# Side-chain swaps in a nanobody against a Weissella ASCH domain protein

The target is an ASCH domain-containing protein from Weissella.

Target sequence: MTPVVIDELAELVVKDKKVGTTSAVSLYEHDEPMPYVGALSIVLNSAEQPVAVIEATQVEKIRFDDVTPEHARLEGEGDLSLSYWRQVHKDIFESLFQGELGRPFNGDELVIFETFKRVF

Starting nanobody, numbered sequentially along the chain: EVQLVESGGGVVQPGGSLRLSCAASGFTFSNFYMSWVRQAPGKGPEWVSSISKGSDETLYADSVKGRFTISRDNSKNTLYLQMNSLRPEDTALYYCAKEDRGILNKLYSSQGTLVTVSS

Folding the sequences together gives this model.
């Protein structure tokens, strides 16, 4: 992701427009714990500076292809559509899977969708 | 799952010292970049310091350079922050934080330990 995109996502969180985020199960290391309800996180901008503190309120493990229009709306990105969400996230995960795992990403991959609230 | 538990906070006079510890469990501590972040009353969070997996790179905010030292002991799954020459503006809730995976750039955080620097 570019610094511009990192800053855009961080700003959406600060403005309470982004209340969801996605990660891919396969990109976690074997002993790396996954997100859980109640976890606090510190959101960073592209300069690695904190801009918000968030708390996970829901955590769902679902197939990429099973992500819903409501999930896309909660992520608060672009025009809030599922088609925009899928285009952006597929491109990002394809790049990460090829670079870190050496294999393709497809819609059967499990993702973790976190819903959160900003607590500061 | 992930647990980050701080200790060592408290009340100290200006010019004093404190050492914060952060005991980690539920993950392989040695595989992760670690950070300290603080939040003064009524203010937003402020990054303080970060340390690489092997301790070969340390970074500090300008406001703490020369006074604070970050370290880690991977054999004890513990992150440390030595705070010297403390000032009233260092009063804050101090969080220990672990790098995260995902599209949103964020750190998993502890609940925090309070450091109060006052006369």

All structures and binding outcomes here are computed, not measured.

1. The first design makes T28->Y and L104->F in the binder, and its predicted hold on the target is far looser. Binder Y28 keeps the threonine's hydrogen bond to target D31 and adds packing. The likelier trouble is at 104, where leucine nestles among target L9, V13, K18, T21, V43 and F116. Phenylalanine loses T21 and F116, suggesting that a flat ring fits this pocket poorly. The start remains the parent sequence.

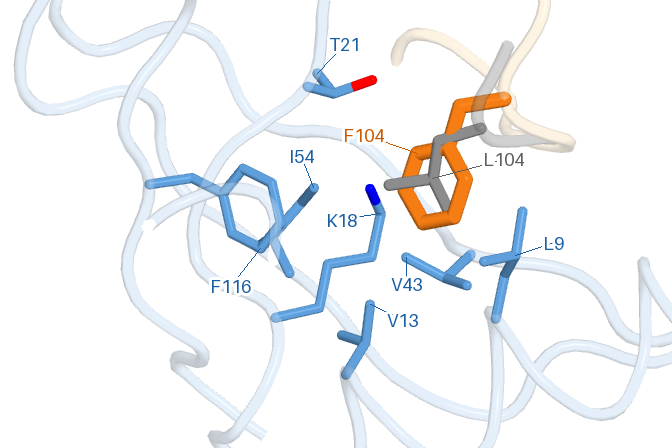
L104->F among target L9, V13, T21, V43 and F116, with the old side chain gray, the new one orange and the target blue. Dashes in these pictures mark polar contacts in a single prediction; a bond that most other predictions lack is treated as absent in the text.

2. With F32->R and L107->T, the binder is predicted to bind far less readily. In the parent sequence, F32 rests against target E32, while L107 pairs its backbone with target I42 and leans on L44 in the same strand. This design has no reliably modelled pose, so contacts cannot tell us which swap is responsible. Neither is kept.

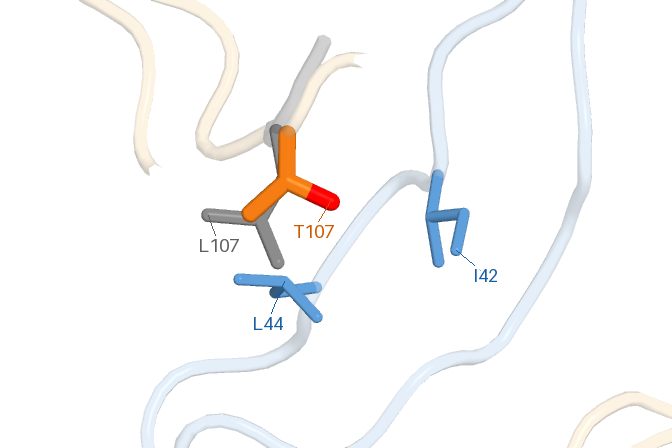
L107->T beside target I42 and L44.

3. Together, T28->S and N105->S strongly disfavor predicted binding, and both are dropped. Binder S28 still hydrogen-bonds to target D31. Binder S105 keeps the backbone pairing with target L44 but gives up the asparagine's packing there and its bond to the backbone of target N45. The shorter side chain at 105 therefore looks the more costly.

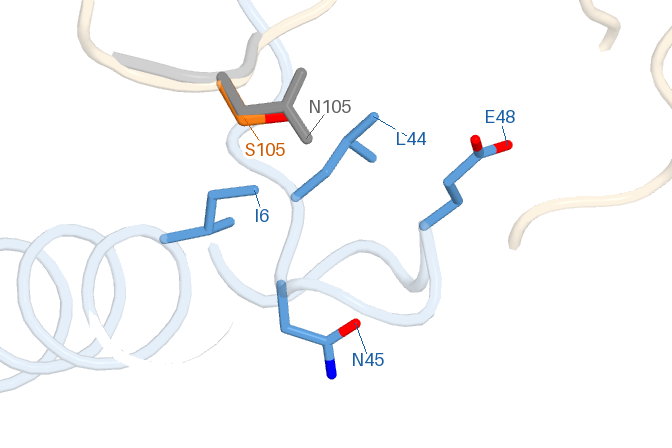
N105->S near target I6, L44, N45 and E48.

4. F32->K with K106->L is expected to make a much worse binder. Binder K106 normally lies across target S41 and V43 and forms a salt bridge with target E114. Leucine cannot supply that charge, but the model gives no dependable pose to separate this from losing the ring at 32. The parent sequence stands.

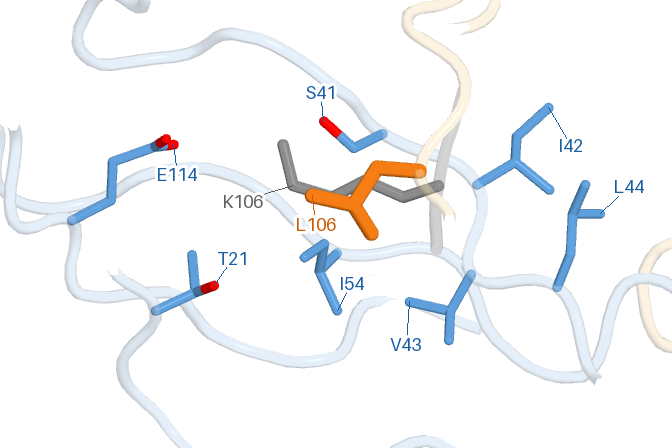
K106->L near target S41, V43 and E114.

5. After R101->F and G102->Y, the modelled hold is far looser, so neither is kept. Binder R101 packs against target Y28 and bridges to the acidic E29 and E32 of that loop, whereas phenylalanine finds no lasting contact. Binder Y102 reaches target Y28, where glycine only grazed target T22 and S23, and binder K106 loses its bridge to target E114. The lost charge pairs plausibly outweigh the new packing.

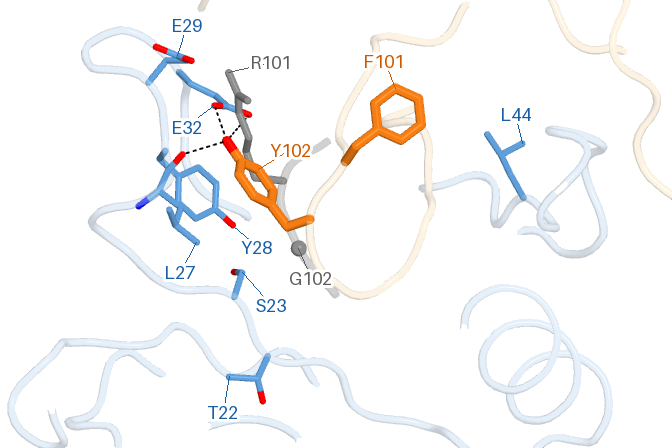
R101->F and G102->Y with target T22, S23, Y28, E29 and E32.

6. Carrying F32->R and I103->T, the binder is computed to bind far less readily, and the parent sequence stays. Binder R32 gains a salt bridge to target E32. Binder T103 adds a hydrogen bond to the backbone of target T22, still meets target I92 and F93, and trades target M1 for H89. These contacts do not explain the drop, though burying a hydroxyl among greasy side chains may be costly.

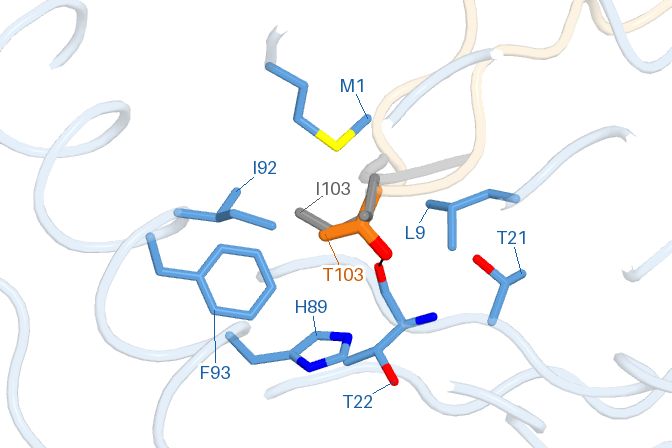
I103->T among target M1, T22, H89, I92 and F93.

7. The pair D100->E and Y108->P strongly disfavors modelled binding and is discarded. Binder D100 sits near the like-charged target E114, and glutamate keeps that charge. Binder Y108 touches target P35 and A39, between two residues that pair with the target's strand. Proline could distort that stretch, but without a trustworthy pose this is conjecture.

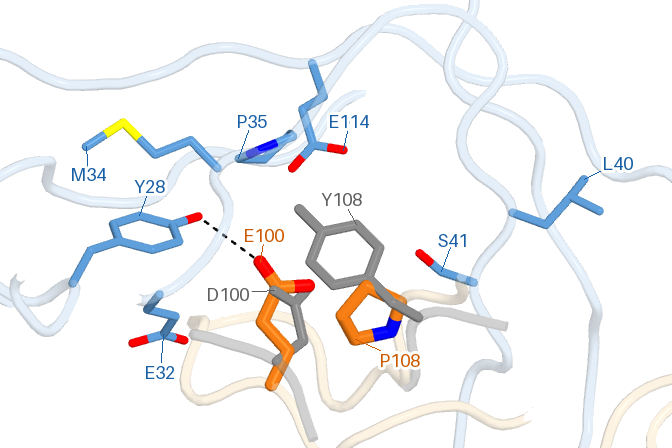
D100->E and Y108->P near target P35, L40, S41 and E114.

8. N105->Y alone is predicted to give a worse binder and is not kept. The tyrosine preserves backbone pairing and packing with target L44, reaches target I6 and hydrogen-bonds to target E48. The asparagine's bond to target N45 disappears, as do contacts from binder Y108 to target P35 and binder S109 to target L40. Perhaps accommodating the ring shifts the binder along the strand.

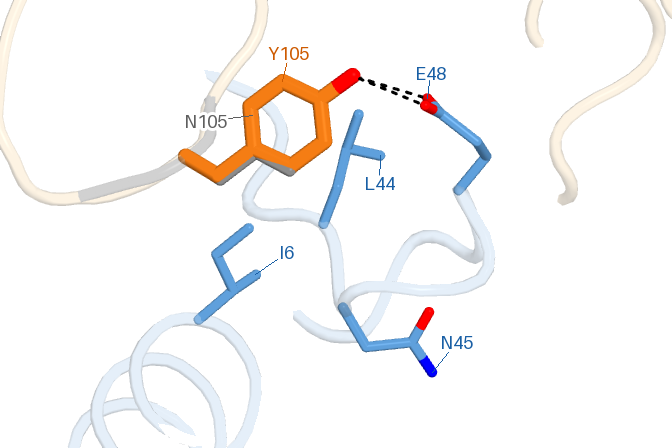
N105->Y with target I6, L44, N45 and E48.

9. With F27->R, the predicted hold is tighter. The phenylalanine lay against target P33, and the arginine lies against target D31. No salt bridge appears, but a positive charge probably suits this acidic loop. Elsewhere, binder Q3 gains target Y36, binder N105 gains target I6, and binder K106 hydrogen-bonds to target S41. This becomes the parent sequence.

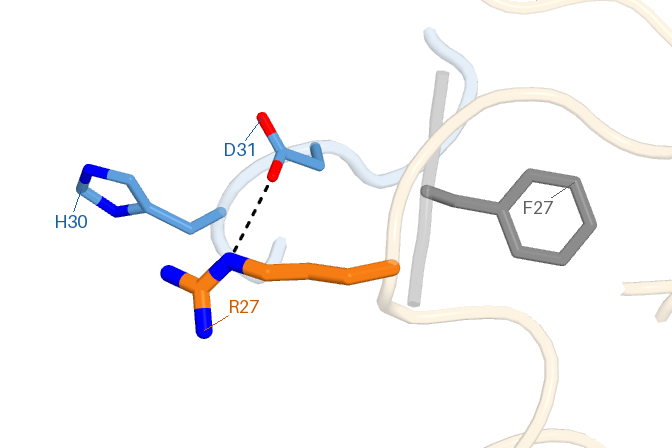
F27->R beside target H30 and D31, with the old binder laid onto the new pose.

10. Given R101->M and K106->Q, the binder is expected to bind less readily. Methionine merely brushes target L27 and E32, forfeiting the arginine's bridges to target E29 and E32. Glutamine still meets target S41 but loses V43 and the E114 bridge. Both swaps remove a positive charge facing a carboxylate, so either could contribute, and neither is kept.

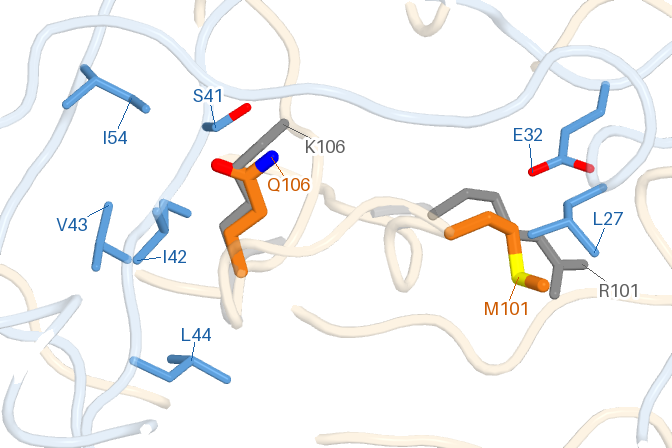
R101->M and K106->Q near target L27, E32, S41 and V43.

11. R101->K has a roughly neutral influence on predicted binding. Lysine reproduces the arginine's packing against target Y28 and E32 and its salt bridges to target E29 and E32. Set beside phenylalanine and methionine, this suggests that the position needs a positive charge on a long side chain. The parent sequence retains arginine.

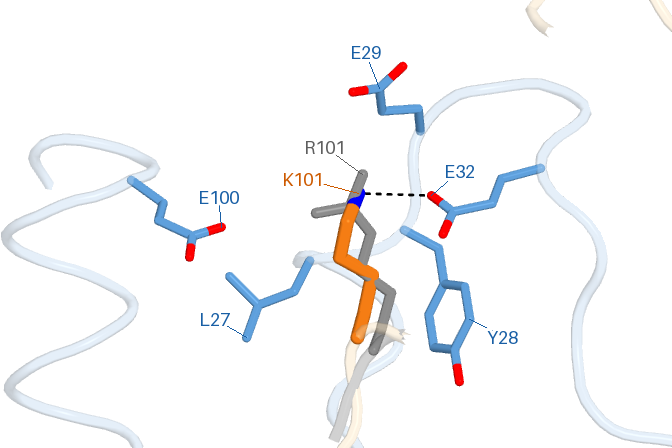
R101->K with target Y28, E29, E32 and E100.

12. N31->H with I103->V is computed to make a better binder. Histidine keeps the hydrogen bond to target E29 and now packs against it too. Valine loses target H89 but retains M1, I92, F93 and the backbone pairing with T22, so a smaller hydrophobe seems sufficient. Binder D100 also no longer sits close to target E114. Neither swap can claim the gain alone, and both enter the parent sequence.

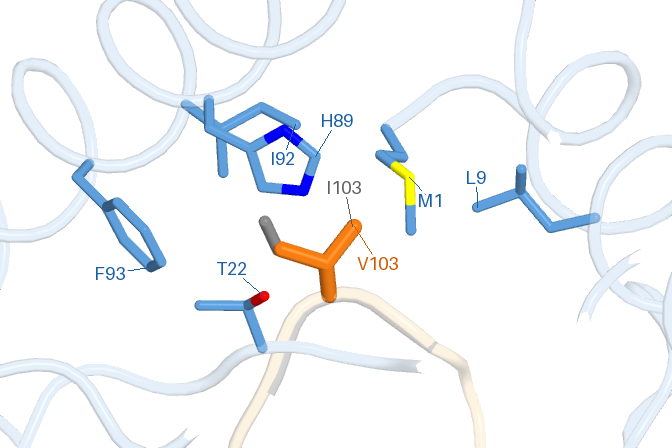
I103->V among target M1, T22, H89, I92 and F93.

13. Following N105->Y and K106->R, the computed hold is far looser, and both are dropped. Tyrosine again exchanges the bond to target N45 for one to E48. Arginine keeps the bridge to target E114 but leaves V43, and binder V103 loses its backbone pairing with target T22. Tyrosine was already unfavorable alone, so arginine's share is uncertain, but two larger side chains may unseat the loop.

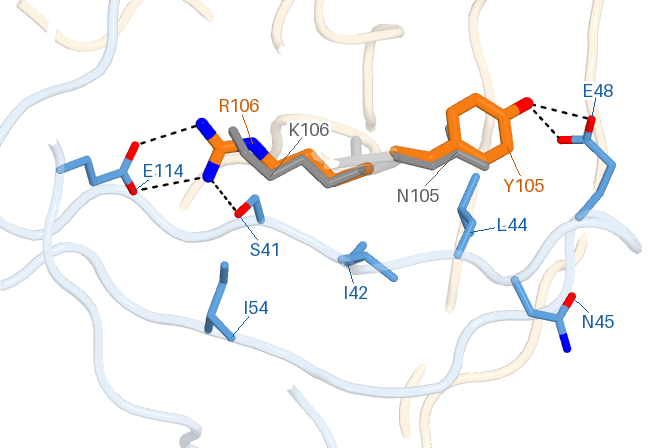
N105->Y and K106->R with target S41, L44, E48 and E114.

14. With G102->H and L104->Y, the binder is predicted to bind far less readily. Histidine reaches target L27, Y28 and E32, which glycine could not, but binder R101 loses its packing on the last two, as though they compete for space. Tyrosine at 104 picks up target M1 while losing V13, T21 and F116, again suggesting that a ring fits badly. The parent sequence is unchanged.

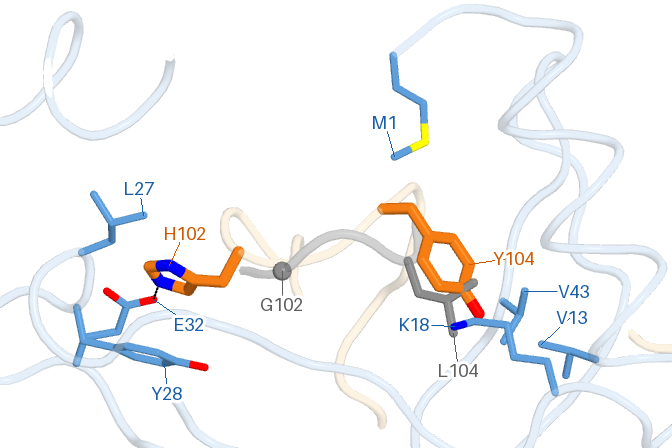
G102->H and L104->Y near target M1, K18, Y28, E32 and V43.

15. Combining F32->M and L104->N strongly disfavors computed binding, and neither goes forward. Methionine rests against target E32 as phenylalanine did. Asparagine hydrogen-bonds to target T21 but surrenders all of the leucine's packing. Leaving that largely hydrophobic pocket unfilled is the likeliest cause.

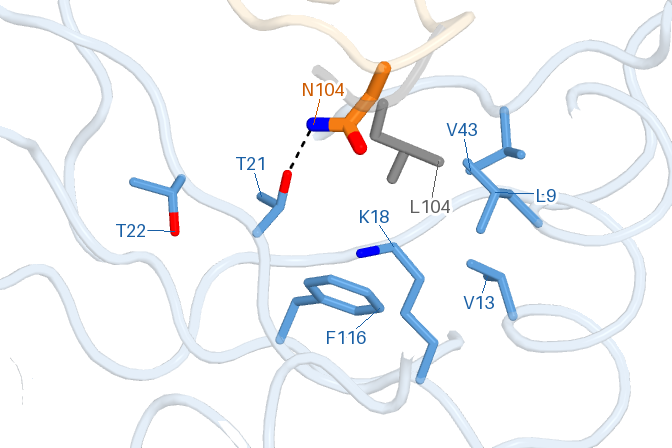
L104->N among target L9, V13, T21, V43 and F116.

16. T28->Y with Y33->K is expected to give a better binder, and both are kept. Where threonine touched only target D31, binder Y28 spreads across target D31, E32 and P33, with a backbone hydrogen bond to D31. Binder Y33 had no stable contact, and lysine only skims target E48. New hydrogen bonds also link binder R27, R101 and Y108 to target D31, L27 and Y36, respectively. The contacts point to the new tyrosine, although the swaps are not tested separately.

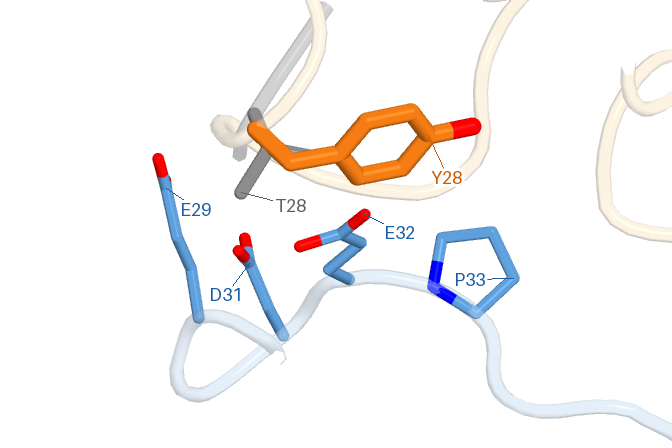
T28->Y beside target E29, D31, E32 and P33.

Design 16 is the best overall, with predicted binding far better than the start and a confidently modelled interface. It carries F27->R, T28->Y, N31->H, Y33->K and I103->V.

Final sequence: EVQLVESGGGVVQPGGSLRLSCAASGRYFSHFKMSWVRQAPGKGPEWVSSISKGSDETLYADSVKGRFTISRDNSKNTLYLQMNSLRPEDTALYYCAKEDRGVLNKLYSSQGTLVTVSS

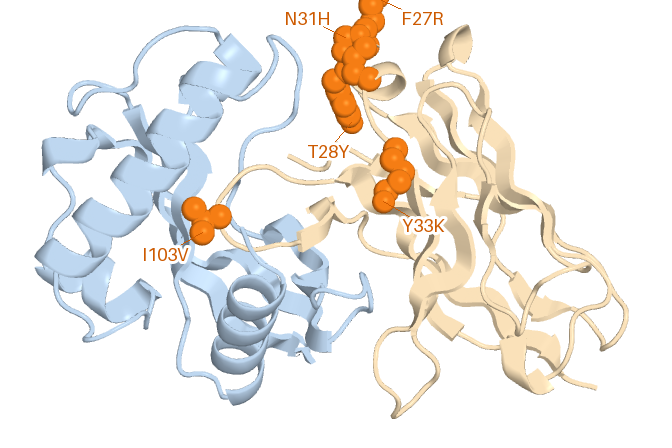
The final complex, with the target pale blue, the binder pale orange and side chains that differ from the start as orange spheres.

The predictions favor a binder that pairs its backbone with the target's strands: binder 103 with target T22, and binder 105, 107 and 109 with target L44, I42 and L40. Along this stretch they favor valine or isoleucine at 103, leucine in the pocket at 104, asparagine at 105, and lysine at 106 facing target E114. Binder V37, P45 and W47 cover the patch around target P50, though no swap tests them.

Against the target's acidic E29, D31 and E32, the models prefer arginine or lysine at binder 101 and arginine at 27, accompanied in the best design by Y28, H31, F32 and K98. They argue against a ring or a small polar residue at 104, tyrosine at 105, and removing the charges at 101 and 106. Bulk at 102, threonine at 103 or 107, proline at 108 and replacements for F32 also look risky, although each appears only alongside another swap.